User: The target is a DUF6894 domain-containing protein from an unclassified Mesorhizobium.

Target sequence: MPRFFFDFADAGATYPDTEGTELPNVEAAKAEAATALAEIVRDRSRDGIYRELVVTVRSEIGEILLQVVARFEIATVPANTAPAPGRT

Starting antibody Fv, numbered sequentially along each chain: VH: QVQLVQSGAEVKKPGSSVKVSCKASGYTFTHHKIHWVRQAPGQGLEWMGEIKVKEDKKDYNQRFKGRVTITADESTSTAYMELSSLRSEDTAVYYCARTLFYSFQAFAIWGQGTLVTVSS VL: DIVMTQTPLSLSVTPGQPASISCRSSQSLLNSNGRNVLHWYLQKPGQSPQLLIYEASRRHSGVPDRFSGSGSGTDFTLKISRVEAEDVGVYYCMQNLQSPPTFGQGTKLEIK

The predicted pose of the binder on its target:
């Protein structure tokens, strides 16, 4: 089975995967990366900080095959943007 | 939420074996390594080994010289650590632990620990 | 095996005062990407270890900002800017650059 490498990036800091994982094909590697990134987003959403999180899938020869990108932000809305409650 | 829940405390005689379980929940079990770490009473932490669940790939601390067997059951999301030929020196709390993502090498999630007492 | 040496082995600190714990490795913990594979854990009384700092200086999610890590290569420091009662426990450094991962012997922090 081919071996795929799943590098992680958070706010420009990168964490290369030096071990890799044997998976049957690139579609399996895509599913793996997407699931892993979803779990990381869930775990880090409690910080309330804007984040761009990236998992990069590389082949054994170092070729970048695809990237999975998640962008998360909690935005504060101005106090007066919502309609007033039904008064009158 | 991500949890590792371990089996209960055990009392064993020297020369026997113990098998500790570590049930995972709140994440995709096969996407992560499970590590085993022990702590003798009043002592520090000692790494015993790991399993990369997706590949069923194991790595062991040579200090245990083949007395440790680590396995995983995907259908129950449970990892196991078996320590054979028990000695009184094996009395310890045994922890399972997991990294955040396999490109991170820190143990971010720990089980509650399993006390194994080896006495005659 | 990479030997991890912590100093001091015991600390007694007045609440609100700073604390500093040193960890030295027998070999450099820099990997080929310039990252220090050195992590700090706290084990509170009767609890499992919990991750505080990973890769020498990065705070784990939920860890108060009074905790900070620094250092590179073979010399690393964990600092607590203002010690609180909940910080009581044993602090461990760990390397995972080479198998087997190895821990320092621990530093017990108490409130006096």
């Amino acid at each position: 089975m081919p071996r795929f490498f799943f590098d992680f990036a958070d706010a420009g800091a990168t964490y290369p995967d030096t071990e890799g994982t044997e998976l049957p094909n690139v579609e399996a590697a895509k599913a793996e990366a997407a699931t892993a990134l979803a779990e990381i987003v869930r775990d880090r959403s409690r910080d309330g900080i804007y984040r761009e999180l990236v998992v990069t899938v590389r082949s054994e020869i170092g070729e970048i095959l695809l990237q999975v990108v998640a962008r998360f932000e909690i935005a504060t809305v101005p106090a007066n943007t919502a309609p007033a409650p039904g008064r009158t | 939420q991500v949890q590792l829940v371990q089996s209960g405390a055990e009392v064993k005689k020297p020369g026997s074996s113990v098998k500790v379980s570590c049930k995972a929940s709140g994440y995709t079990f096969t996407h992560h390594k499970i590590h085993w770490v022990r702590q003798a009473p009043g002592q520090g932490l000692e790494w015993m080994g790991e399993i990369k669940v997706k590949e069923d790939k194991k790595d062991y601390n040579q200090r245990f010289k083949g007395r440790v067997t680590i396995t995983a059951d995907e259908s129950t999301s449970t990892a196991y650590m078996e320590l054979s030929s028990l000695r009184s020196e094996d009395t310890a709390v045994y922890y399972c632990a997991r990294t955040l993502f396999y490109s991170f090498q820190a143990f971010a999630i720990w089980g509650q620990g399993t006390l194994v007492t080896v006495s005659s | 095996d990479i030997v991890m040496t912590q100093t001091p082995l015991s600390l007694s600190v007045t609440p609100g005062q700073p604390a500093s714990i040193s960890c030295r490795s027998s070999q450099s913990l820099l990997n080929s990407n310039g990252r220090n594979v050195l992590h700090w854990y706290l084990q509170k009384p009767g609890q499992s270890p919990q991750l505080l700092i990973y890769e020498a200086s990065r705070r784990h999610s939920g860890v108060p900002d009074r905790f900070s890590g620094s250092g590179s290569g073979t010399d690393f420091t964990l600092k607590i800017s203002r010690v609180e009662a909940e910080d009581v426990g044993v602090y461990y450094c760990m390397q995972n650059l080479q198998s087997p991962p190895t821990f320092g012997q621990g530093t017990k922090l108490e409130i006096k």

All structures and binding changes here are computed predictions, not measurements.

For the first trial, evaluate the effect of VH K52->R + VH Y102->F + VH S103->P + VL N33->Y on affinity.

Model: Predicted affinity decreases. Originally, VH K52 forms a salt bridge with target E19, VH S103 rests against target Y15 and D17, and VL N33 meets target P16. The variant cannot be placed reliably, so its contacts offer no explanation. The starting design remains the reference.

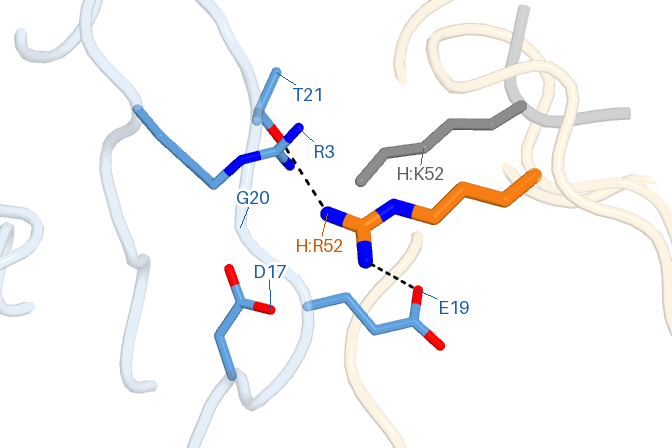
VH K52->R near target E19, G20 and T21, with the old side chain gray, the new one orange and target residues blue. The close-ups each come from a single predicted structure, whose polar contacts are dashed; the text goes by what most predictions agree on, which may be fewer bonds.

User: Does VH S103->P + VL H60->A bind more tightly than the reference?

Model: Yes, it is predicted to bind more tightly and becomes the reference. VH P103 keeps the contact with target Y15 and trades target D17 for F8. Proline's nonpolar ring plausibly suits these aromatics better than serine's hydroxyl. VL position 60 makes no lasting contact either way, though its contribution cannot be separated out.

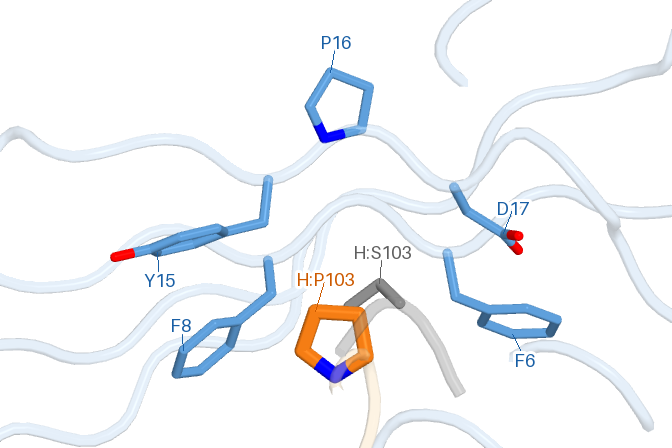
VH S103->P beside target F8, Y15 and D17.

User: What does VH K52->R + VH Y102->F do to affinity?

Model: It lowers predicted affinity. VH R52 retains the salt bridge to target E19 but loses the hydrogen bond to the target G20 backbone. VH F102 adds packing against target E32, while VH H31 and K54 lose contact with target T35 and T21, respectively. Those losses may outweigh the gain.

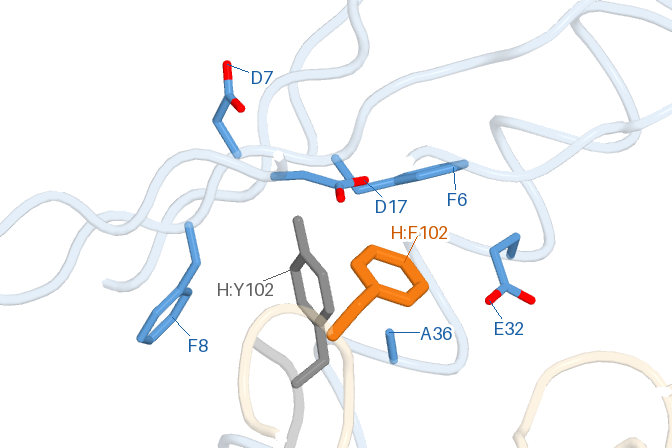
VH Y102->F near target F6, F8 and E32.

User: Evaluate VH H31->L + VH F101->Y + VH F104->P + VL N33->F.

Model: There is no discernible effect on computed affinity. VH L31 reaches target F6 and T21, and VH Y101 hydrogen-bonds to the target backbone at F6 and D7. However, proline at VH 104 gives up packing against target Y15. Gains and losses may cancel, and none of these mutations is kept.

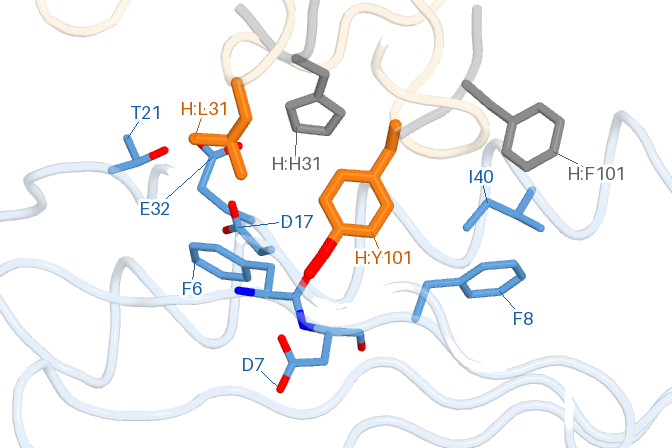
VH F101->Y + VH H31->L among target F6, D7, T21 and E32.

User: Does VH Y27->N + VL R35->S + VL R58->T + VL S61->G tighten binding?

Model: No, modelled binding is essentially unchanged. Shortening both VL arginines largely removes their hold on target Y15. New hydrogen bonds to target D43, from VL Y54 and the VL G61 backbone, may compensate. The reference stands.

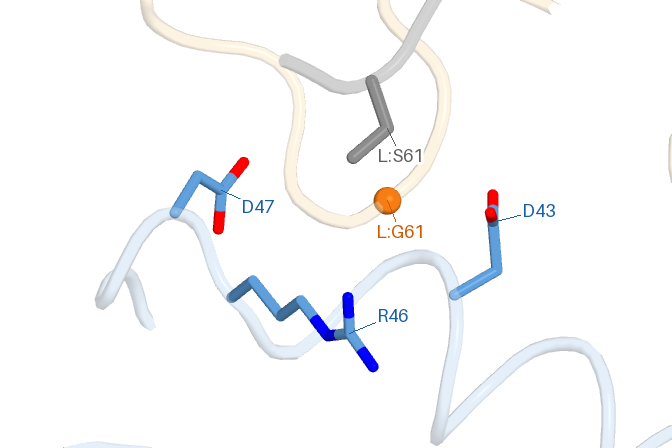
VL S61->G near target D43, R46 and D47.

User: What does VH E55->R + VL N33->S do to affinity?

Model: It lowers predicted affinity sharply. In the reference, VH E55 pairs with target R3 and hydrogen-bonds to the target E22 backbone, while VL N33 lies against target P16. Arginine at VH 55 could turn attraction to target R3 into repulsion, but with two mutations and no dependable structure, that is an inference.

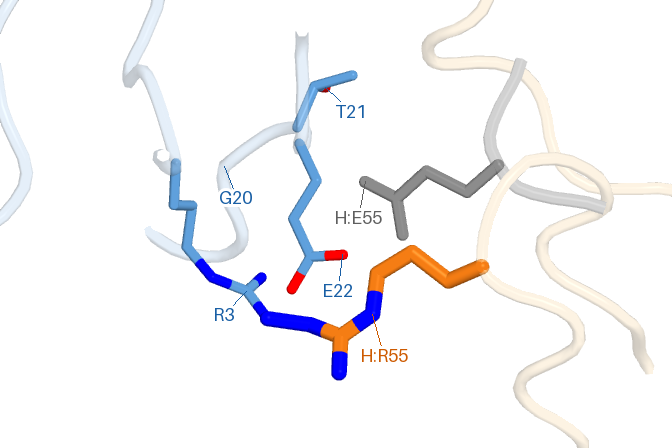
VH E55->R with target R3 and E22.

User: Evaluate VH H31->L + VH L100->M + VH F107->L + VL R35->H.

Model: Predicted affinity increases, and all four mutations enter the reference. VH L31 gives up a hydrogen bond to target E32 but packs against target F6, T21 and E32. VL H35 stays against target Y15 and adds a hydrogen bond to the target T14 backbone. Elsewhere, VH R98 gains a salt bridge with target E39. VH positions 100 and 107 make no persistent contact, though they could shape their loop. No single mutation can take the credit.

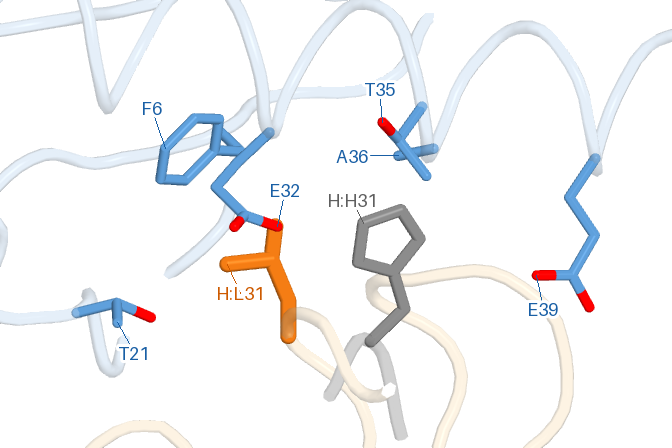
VH H31->L beside target F6, T21, E32 and T35.

User: Does VH F101->Y + VL N33->S bind more tightly than this reference?

Model: No, predicted binding is about the same, so neither is kept. VH Y101 retains target I40 and meets target E39 in place of F8 and D43. VL S33 still touches target P16, suggesting that a smaller side chain can serve there.

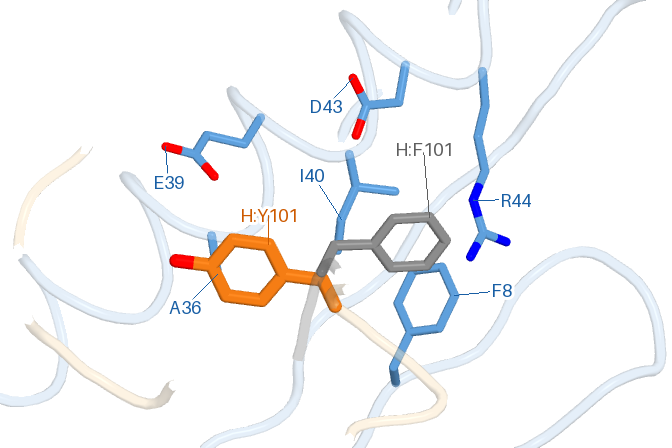
VH F101->Y near target F8, E39, I40 and D43.

User: What does VL S61->K do to affinity?

Model: It lowers it in the model. Serine only grazes target D43 and R46. Lysine forms a salt bridge with the aspartate but also brings its positive charge near the arginine. That repulsion, with the cost of restraining a long side chain, may exceed the benefit.

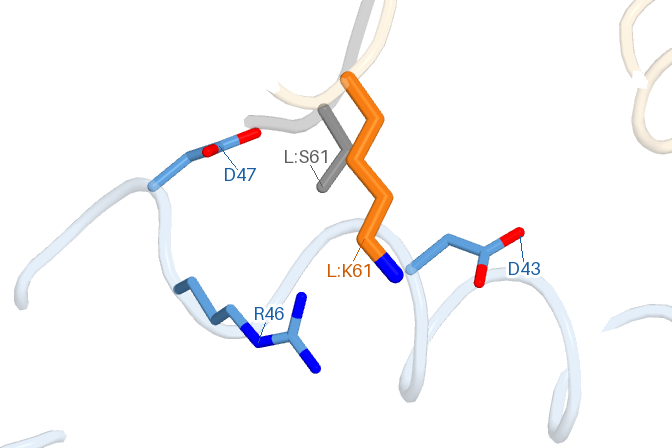
VL S61->K beside target D43, R46 and D47.

User: Evaluate VL Y54->K.

Model: No discernible effect is predicted, and the reference stays. This framework tyrosine hydrogen-bonds to target R44, whereas lysine puts a like charge beside it. VL N33 gains a hydrogen bond to the target T14 backbone, but the contacts do not clearly explain why the swap is tolerated.

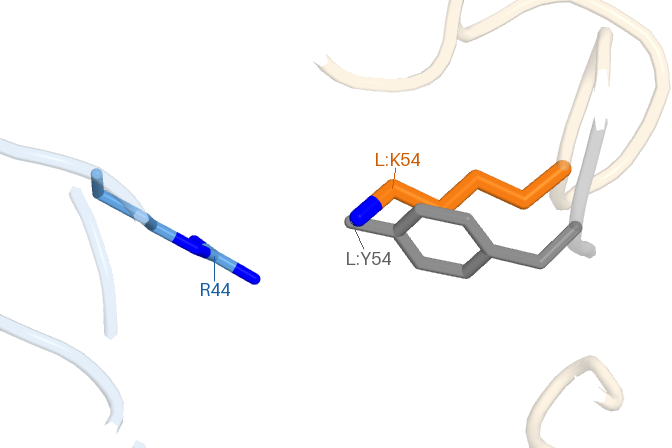
VL Y54->K next to target R44.

User: Does VH G26->Q + VH H32->Y + VL N33->M + VL R58->Y bind more tightly?

Model: No, computed binding is weaker. The replacements preserve the main contacts: VH Y32 with target E39, VL M33 with target P16, and VL Y58 with target Y15. However, VH K54 loses its salt bridge to target E32, which VH T30 now engages. That indirect exchange may be costly, but the mutation responsible is unclear.

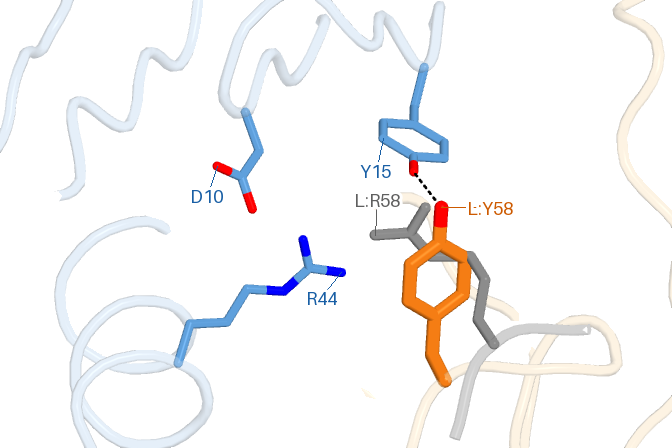
VL R58->Y among target D10, Y15 and R44.

User: What does VH K54->R do to affinity?

Model: It raises predicted affinity, giving a new reference. Arginine preserves the salt bridge with target E32 and adds packing against target T21 and L23. Its broad, flat guanidinium group probably covers more surface while supplying the same charge. Nearby, VH G26 and T28 gain hydrogen bonds to target R42 and E39, respectively, although VH H32 loses its bond to target E39 and VH L31 leaves target F6 and T21.

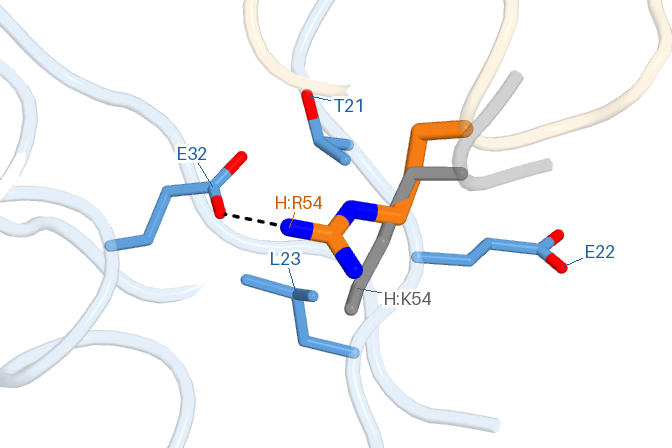
VH K54->R beside target T21, L23 and E32.

User: Evaluate VH E55->S + VH F101->V + VH Y102->L + VL N33->L.

Model: Predicted affinity decreases greatly, and no reliable binding geometry emerges. Serine cannot reproduce the VH E55 salt bridge to target R3, and valine offers less surface than VH F101 for target F8 and I40. Either could matter, though the other large drop also involves replacing VH E55.

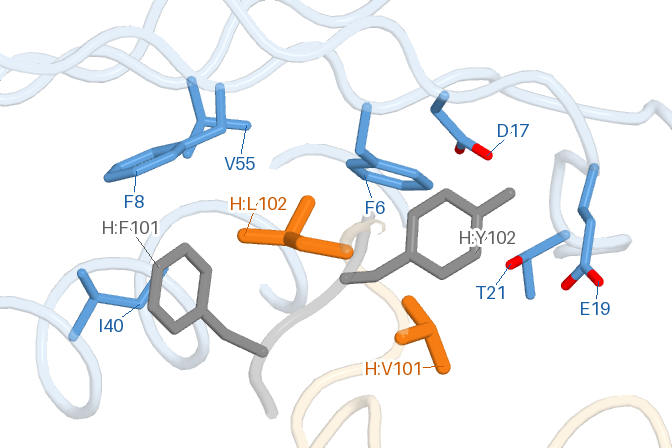
VH Y102->L + VH F101->V near target F6, F8, D17 and I40.

User: Does VH F101->Y alone bind more tightly than the reference?

Model: No, it is expected to bind more weakly. The ring leaves target F8 and lies along the target helix at A36, E39 and I40. The binder shifts, losing the VH G26 and T28 hydrogen bonds. The added hydroxyl seems to steer the ring away from target F8. The earlier neutral trials with this tyrosine have different references and companion mutations, which may mask the cost.

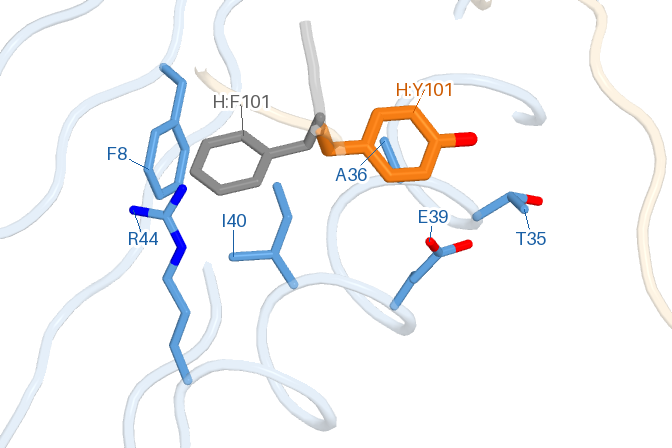
VH F101->Y with target F8, A36, E39 and I40.

User: What does VH G26->P + VH Y27->F + VH Y102->F + VH F104->L do to affinity?

Model: It lowers modelled affinity. VH position 26 loses its backbone hydrogen bond to target R42, and VH T28 lets go of target E39, perhaps because proline restricts a conformation that glycine allows. VH L104 keeps target Y15 but no longer reaches target F8. Any of these losses could contribute.

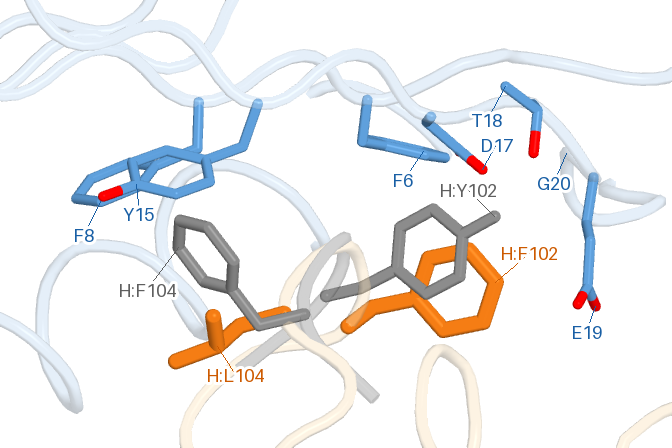
VH Y102->F + VH F104->L near target F6, F8, Y15 and D17.

User: Evaluate VH K52->R alone.

Model: Predicted affinity decreases, so lysine stays. Both side chains form a salt bridge with target E19 and hydrogen bonds with target G20 and T21, and arginine even avoids the close approach to target R3. New like-charge pairs elsewhere, including VH E50 with target E19, might contribute, but the direct contacts do not explain the decline.

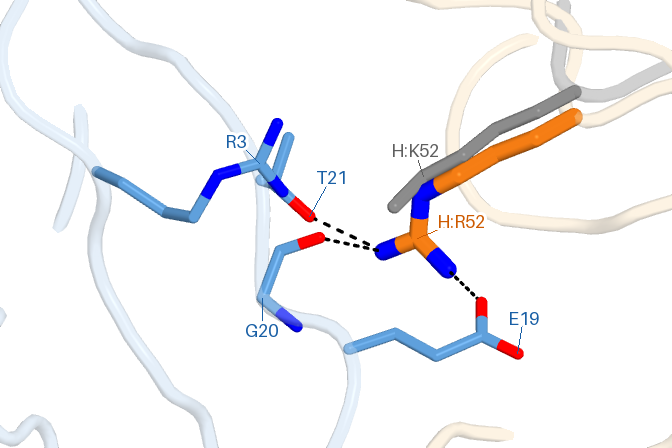
VH K52->R beside target R3, E19, G20 and T21.

User: Which design is best overall, and what does this target want from a binder?

Model: The best carries VH H31->L + VH K54->R + VH L100->M + VH S103->P + VH F107->L + VL R35->H + VL H60->A. It is predicted to bind far better than the start, with moderate confidence in the interface.

Its sequence: VH: QVQLVQSGAEVKKPGSSVKVSCKASGYTFTLHKIHWVRQAPGQGLEWMGEIKVREDKKDYNQRFKGRVTITADESTSTAYMELSSLRSEDTAVYYCARTMFYPFQALAIWGQGTLVTVSS VL: DIVMTQTPLSLSVTPGQPASISCRSSQSLLNSNGHNVLHWYLQKPGQSPQLLIYEASRRASGVPDRFSGSGSGTDFTLKISRVEAEDVGVYYCMQNLQSPPTFGQGTKLEIK

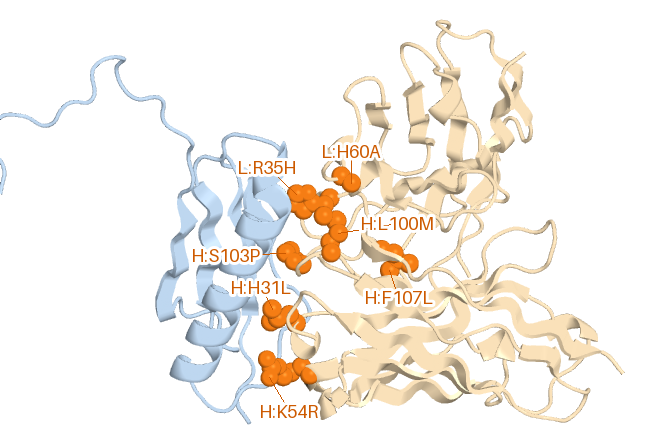
The whole final complex, with the target pale blue, the binder pale orange and side chains that differ from the start as orange spheres.

The predictions favor nonpolar rings at the center: VH F101 against target F8 and I40, and VH P103 and F104 against target F8 and Y15. VL H35 and R58 also engage target Y15, although smaller residues there are tolerated in one combination.

Around that center, they favor matched charges: VH K33 and K52 for target E19, VH E55 for target R3, and VH R54 for target E32. Shape matters too, since arginine is preferred at VH 54 and lysine at VH 52. Along the target helix, VH L31 supplies packing, while VH G26 and T28 supply hydrogen bonds.

The predictions argue against lysine at VL 61, arginine at VH 52 and, in the final design, tyrosine at VH 101. On evidence from combined mutations only, they also discourage replacing VH G26 and especially VH E55.